Engineer: The surface this antibody Fv covers is a mostly helical face, edged by loops, on the transposase InsH N-terminal domain-containing protein of Bordetella ansorpii.

The target sequence: MKEPSMNAISMVDLDRTLSMSVARARHRPLLVKNRHKPWVWLVSHETWWRERQYLEYISDTHPLMILRGRLDRLLQDSHRADTLTQLAAQLNLKIDPQVLCRALCLQAAHAIQSIQMLYENIGYNMAYRHFVGVDTCVALWAYAEFEHEVRQIAGCHLVADLIDFAVAQSTAMPRAEGEFRSPGGYDHTVQAGVSISEDCDCGLKCLPPRVR

The starting heavy and light chains: VH: EVKLHQSGAELVNPGASVKISCKAPGYLFFFFFVEWVKQRPGHGLEWIGEINLQTGKTNYNEKFKDKATFTADTSSNTAYMQLSSLTSDDSAVYYCAKGSYIYWGQGTTVTVSS VL: DIELTQSPSSMYASLGERVTITCKASQDISSYLNWFQQKPGKSPKTLIYHAEFLADGVPSRFSGSGSGQDYSLIISSLEFEDMGIYYCLQSLNSPSTFGGGTKLELK

Analyst: All structures and outcomes here are computed, not measured. Numbering runs sequentially along each chain, without an antibody scheme. Heavy CDR-H1 lies along the target helix bearing A160 and D164, while the light chain reaches target R73, R80 and F165. Each trial is compared with the template, the best design so far.

Engineer: Does heavy F32E make the binder stick better?

Analyst: No, predicted binding is far worse. Heavy F32, in CDR-H1, rests on target A160 and I163, and with glutamate no reliable pose emerges. Burying a charge against that nonpolar patch is probably too costly.

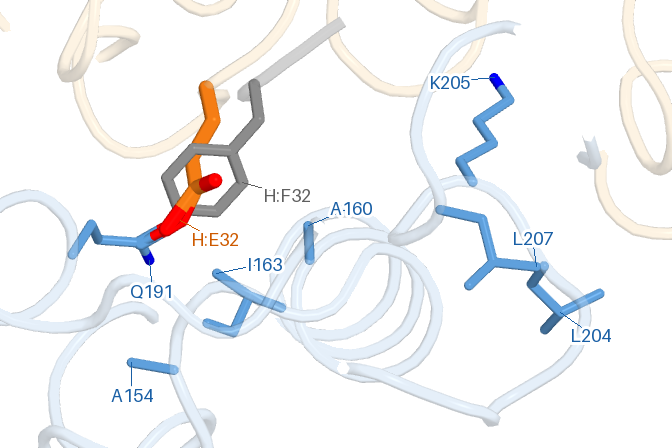
Heavy F32E near target A160 and I163, with the old side chain gray, the new one orange and target residues blue. In every panel, a dashed line is a polar contact in that particular model; the description keeps to bonds found in a majority of the models.

Engineer: Would heavy F31L hurt the grip?

Analyst: No, it is predicted to improve it, so this becomes the template. Leucine touches target D164 and V167, just as phenylalanine does. The pose shifts: heavy F30 gains target Q107 and heavy I102 gains target A168, while light F53 leaves target R73. The smaller, still hydrophobic side chain may let the loop settle better against the helix.

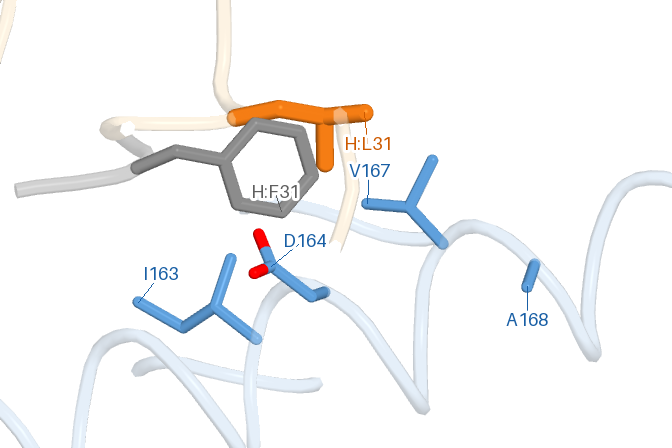
Heavy F31L beside target D164 and V167.

Engineer: I need a binder at least as good as the template. Does heavy S100D clear that bar?

Analyst: No, it falls far short in the prediction. This CDR-H3 serine hydrogen-bonds to target D164 through both side chain and backbone. Aspartate loses those bonds and sits close to the negative charge of target D161. It forms a salt bridge with target R212, but that apparently cannot offset the repulsion and lost bonds.

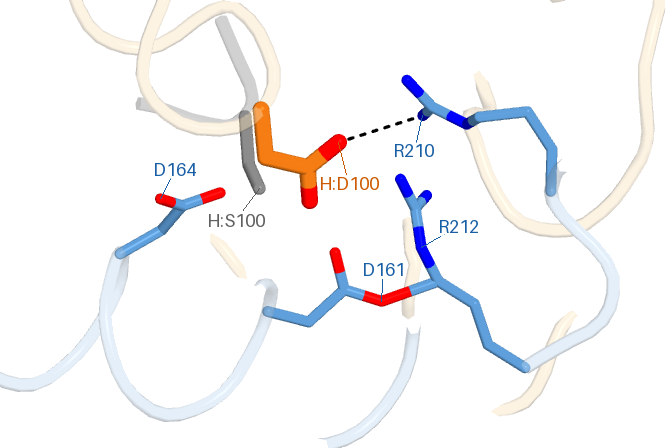
Heavy S100D among target D161, D164 and R212.

Engineer: Does the binder do better with heavy F29A?

Analyst: No, predicted binding is about the same. In the template, this CDR-H1 ring lies against target Y186. Alanine only grazes target Q191, and heavy F30 loses target Q107. The ring seems dispensable, so the contact probably contributes little. The template stays.

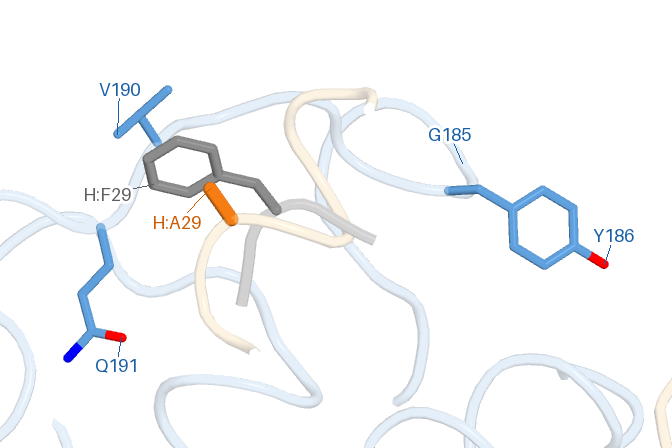
Heavy F29A near target Y186 and Q191.

Engineer: Does heavy S100I tighten binding?

Analyst: No, it is predicted to weaken it. Isoleucine presses against target D161 and D164, but the serine's hydrogen bonds are gone. Together with the aspartate result, this suggests that the acidic pair wants a small hydrogen-bond donor, which neither replacement supplies.

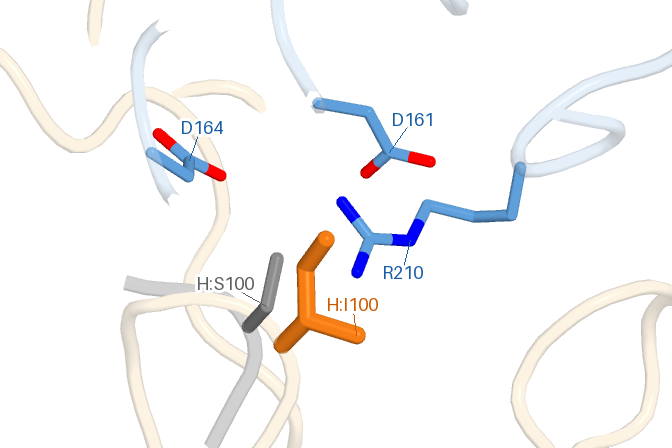
Heavy S100I beside target D161 and D164.

Engineer: Would light L92A weaken the hold?

Analyst: No, binding is expected to hold steady. This CDR-L3 leucine only brushes target H79, whereas alanine meets target L207 in a shifted pose. Heavy T55 gains target I196, but heavy F30, heavy I102 and light D56 lose target Y186, A168 and A172, respectively. The exchange brings no clear advantage, so the template is unchanged.

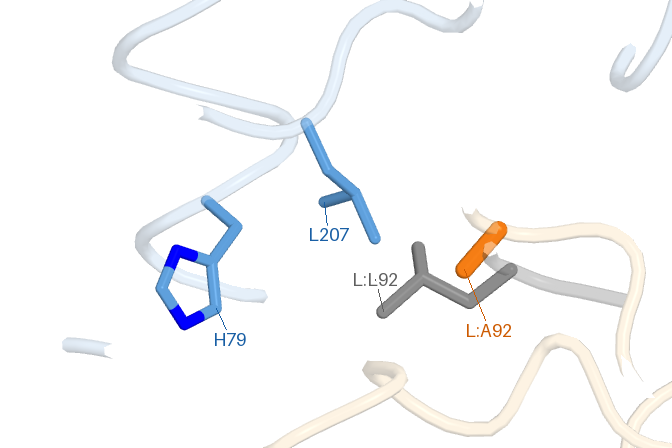
Light L92A with target H79 and L207.

Engineer: Is heavy Q54N at least as good as the template?

Analyst: Yes, it roughly matches it in the prediction, without replacing it. The CDR-H2 glutamine scarcely reaches target V190. With the shorter asparagine, the pose shifts and a hydrogen bond forms to the backbone of target V194. Such a bond may merely replace one to water, which would explain the lack of gain.

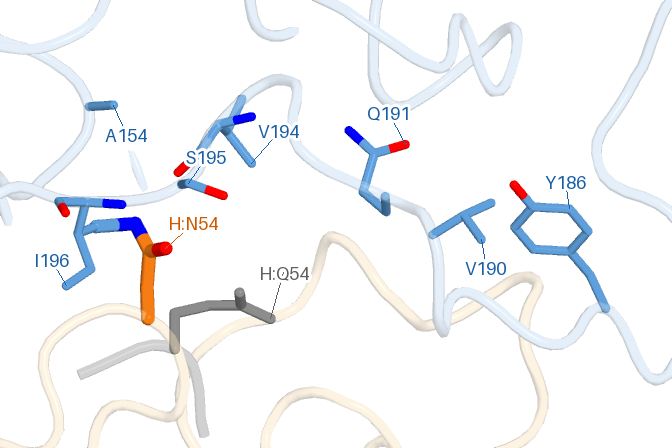
Heavy Q54N near target V190 and V194.

Engineer: Is binding better with heavy Y27H?

Analyst: No, it is modelled as about the same. Tyrosine, in CDR-H1, leans on target T171, while histidine only skims target V167 and T171 as the pose moves. The larger ring appears to add little, and the template stands.

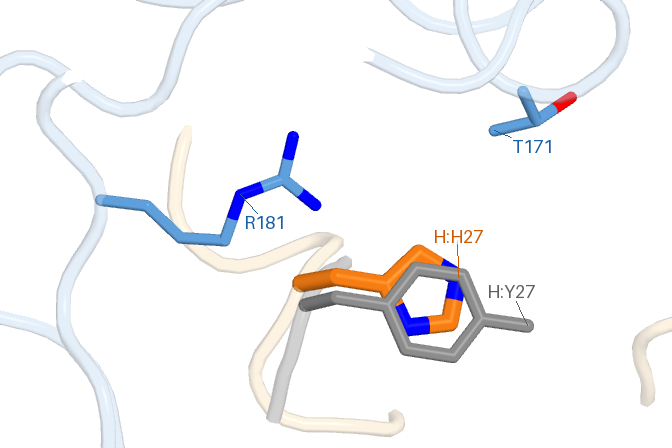
Heavy Y27H beside target T171.

Engineer: Does heavy T58S make it stick better?

Analyst: No, predicted binding stays roughly where it is. Neither residue at this CDR-H2 position keeps a steady contact with the target. The pose shifts, with light F53 regaining target R73 and heavy F30 losing target Y186. The mutation is not carried forward.

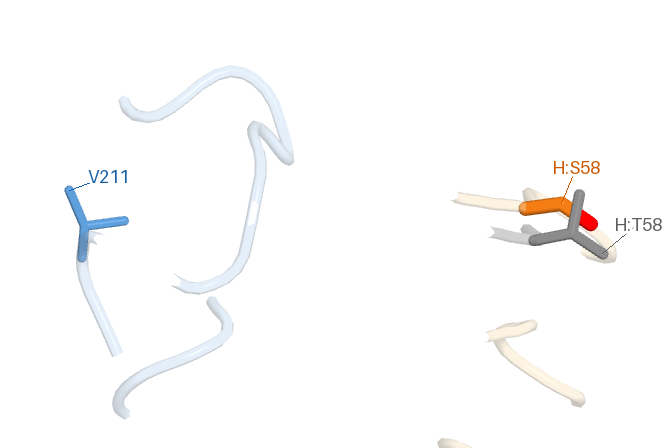
Heavy T58S with target V211.

Engineer: Would heavy G99D hurt the grip?

Analyst: Yes, the predicted weakening is large. This CDR-H3 glycine just touches target D164, and the aspartate variant has no dependable pose. Likely causes are crowding and a negative charge beside another, though losing glycine's backbone flexibility could also matter.

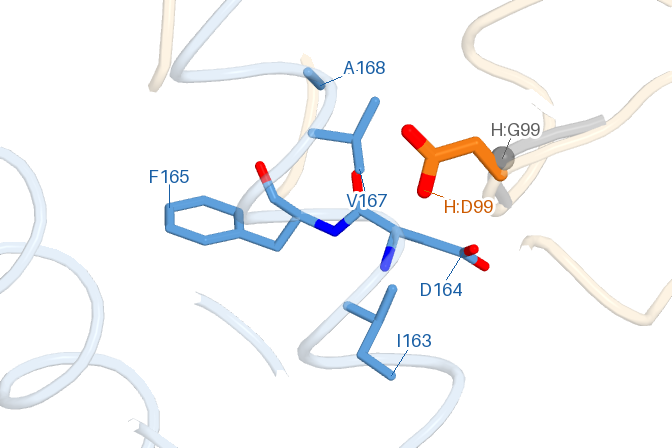
Heavy G99D laid onto the template's pose, near target D164, F165 and V167.

Engineer: Does heavy F29L measure up to the template?

Analyst: Yes, it is predicted to be about equal. Leucine keeps the phenylalanine's contact with target Y186. Since alanine also does about as well, side-chain size seems to matter little here. The template keeps its phenylalanine.

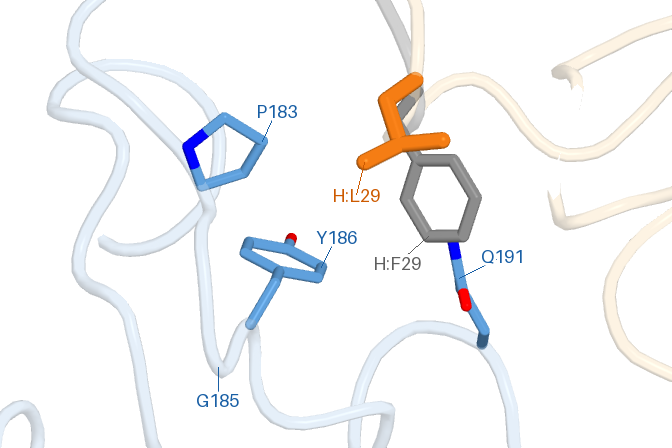
Heavy F29L beside target Y186.

Engineer: Does the binder bind better with heavy L53T?

Analyst: Yes, the prediction is better, and this becomes the template, alongside heavy F31L. Neither leucine nor threonine at this CDR-H2 position contacts the target steadily, so direct contacts don't explain the gain. Elsewhere, heavy F32 picks up target A154 and heavy T55 picks up target I196, while heavy F30 loses target Q107. The smaller, more polar residue may help neighboring loops seat themselves.

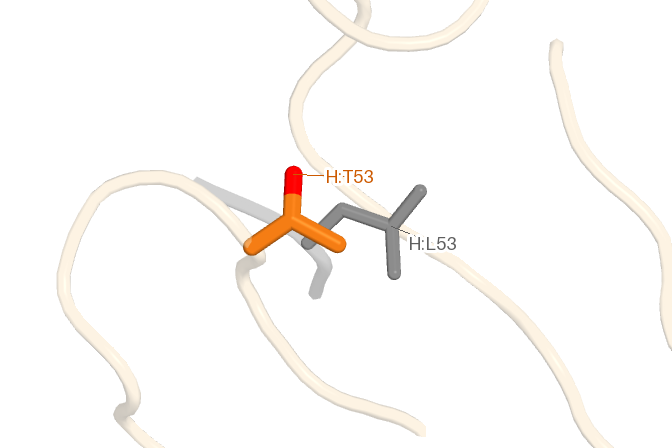
Heavy L53T, with no target residue close enough to draw.

Engineer: Does heavy F33A strengthen binding?

Analyst: No, predicted binding gets worse. This CDR-H1 ring covers target H157 and A160, and alanine holds no steady contact. As the pose shifts, heavy E50 loses its hydrogen bond to target H157, heavy K57 loses its bond to the backbone of target E198, and heavy T55 leaves target I196. Light F53 gains target L74. The ring probably both fills space and keeps CDR-H2 in position.

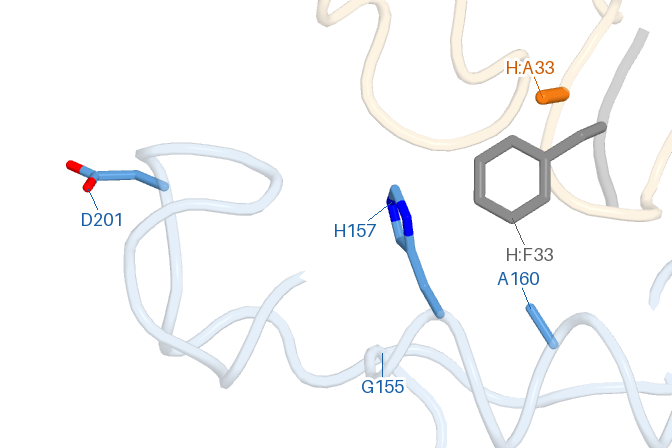
Heavy F33A near target H157 and A160.

Engineer: Would heavy T55N loosen the hold?

Analyst: No, predicted binding stays level, and the template is retained. The CDR-H2 threonine sits against target I196, whereas asparagine only grazes target S197, and heavy K57 loses its bond to target E198. In return, heavy Y27 meets target G184, light Y32 meets target R212, and the light S91 backbone hydrogen-bonds to that arginine. Gains and losses appear to cancel.

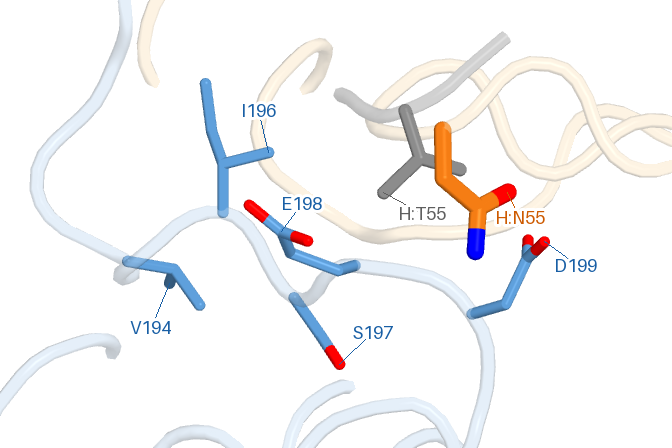
Heavy T55N near target I196, S197 and E198.

Engineer: Which design comes out best overall?

Analyst: Heavy F31L+L53T, with the light chain unchanged. It is predicted to bind far better than the start, with a confidently modelled interface.

Its sequences: VH: EVKLHQSGAELVNPGASVKISCKAPGYLFFLFFVEWVKQRPGHGLEWIGEINTQTGKTNYNEKFKDKATFTADTSSNTAYMQLSSLTSDDSAVYYCAKGSYIYWGQGTTVTVSS VL: DIELTQSPSSMYASLGERVTITCKASQDISSYLNWFQQKPGKSPKTLIYHAEFLADGVPSRFSGSGSGQDYSLIISSLEFEDMGIYYCLQSLNSPSTFGGGTKLELK

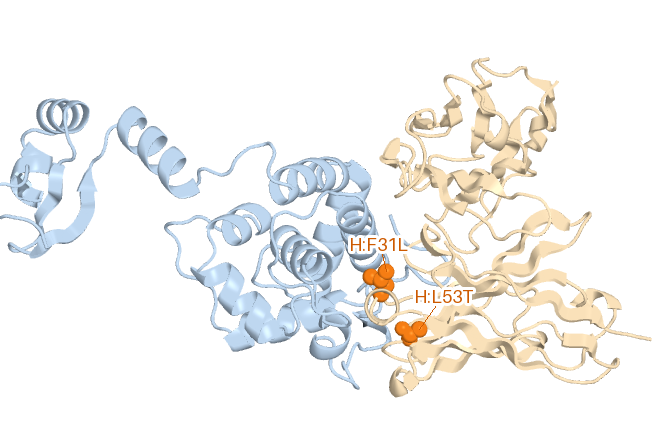
The whole final complex, with the target pale blue, the binder pale orange and the side chains of heavy F31L+L53T as orange spheres.

Engineer: What does this target want from a binder?

Analyst: The predictions favor hydrophobic CDR-H1 side chains along the helix: leucine over phenylalanine at heavy 31 against target D164 and V167, and the rings of heavy F32 and F33 around target A160. In CDR-H3 they favor glycine at heavy 99 and serine at heavy 100, whose hydroxyl bonds to target D161 and D164. At heavy 53, threonine beats leucine, apparently indirectly.

The light chain adds aromatic contacts from Y49, H50 and F53 around target F165, a hydrogen bond from Y32 to target R80, and a salt bridge from E52 to target R73, though no trial tests these. Heavy 27, 29, 54, 55 and 58 and light 92 tolerate the mutations tried. The predictions argue against acidic residues at heavy 32, 99 or 100, a bulky nonpolar side chain at heavy 100, and trimming heavy F33 to alanine.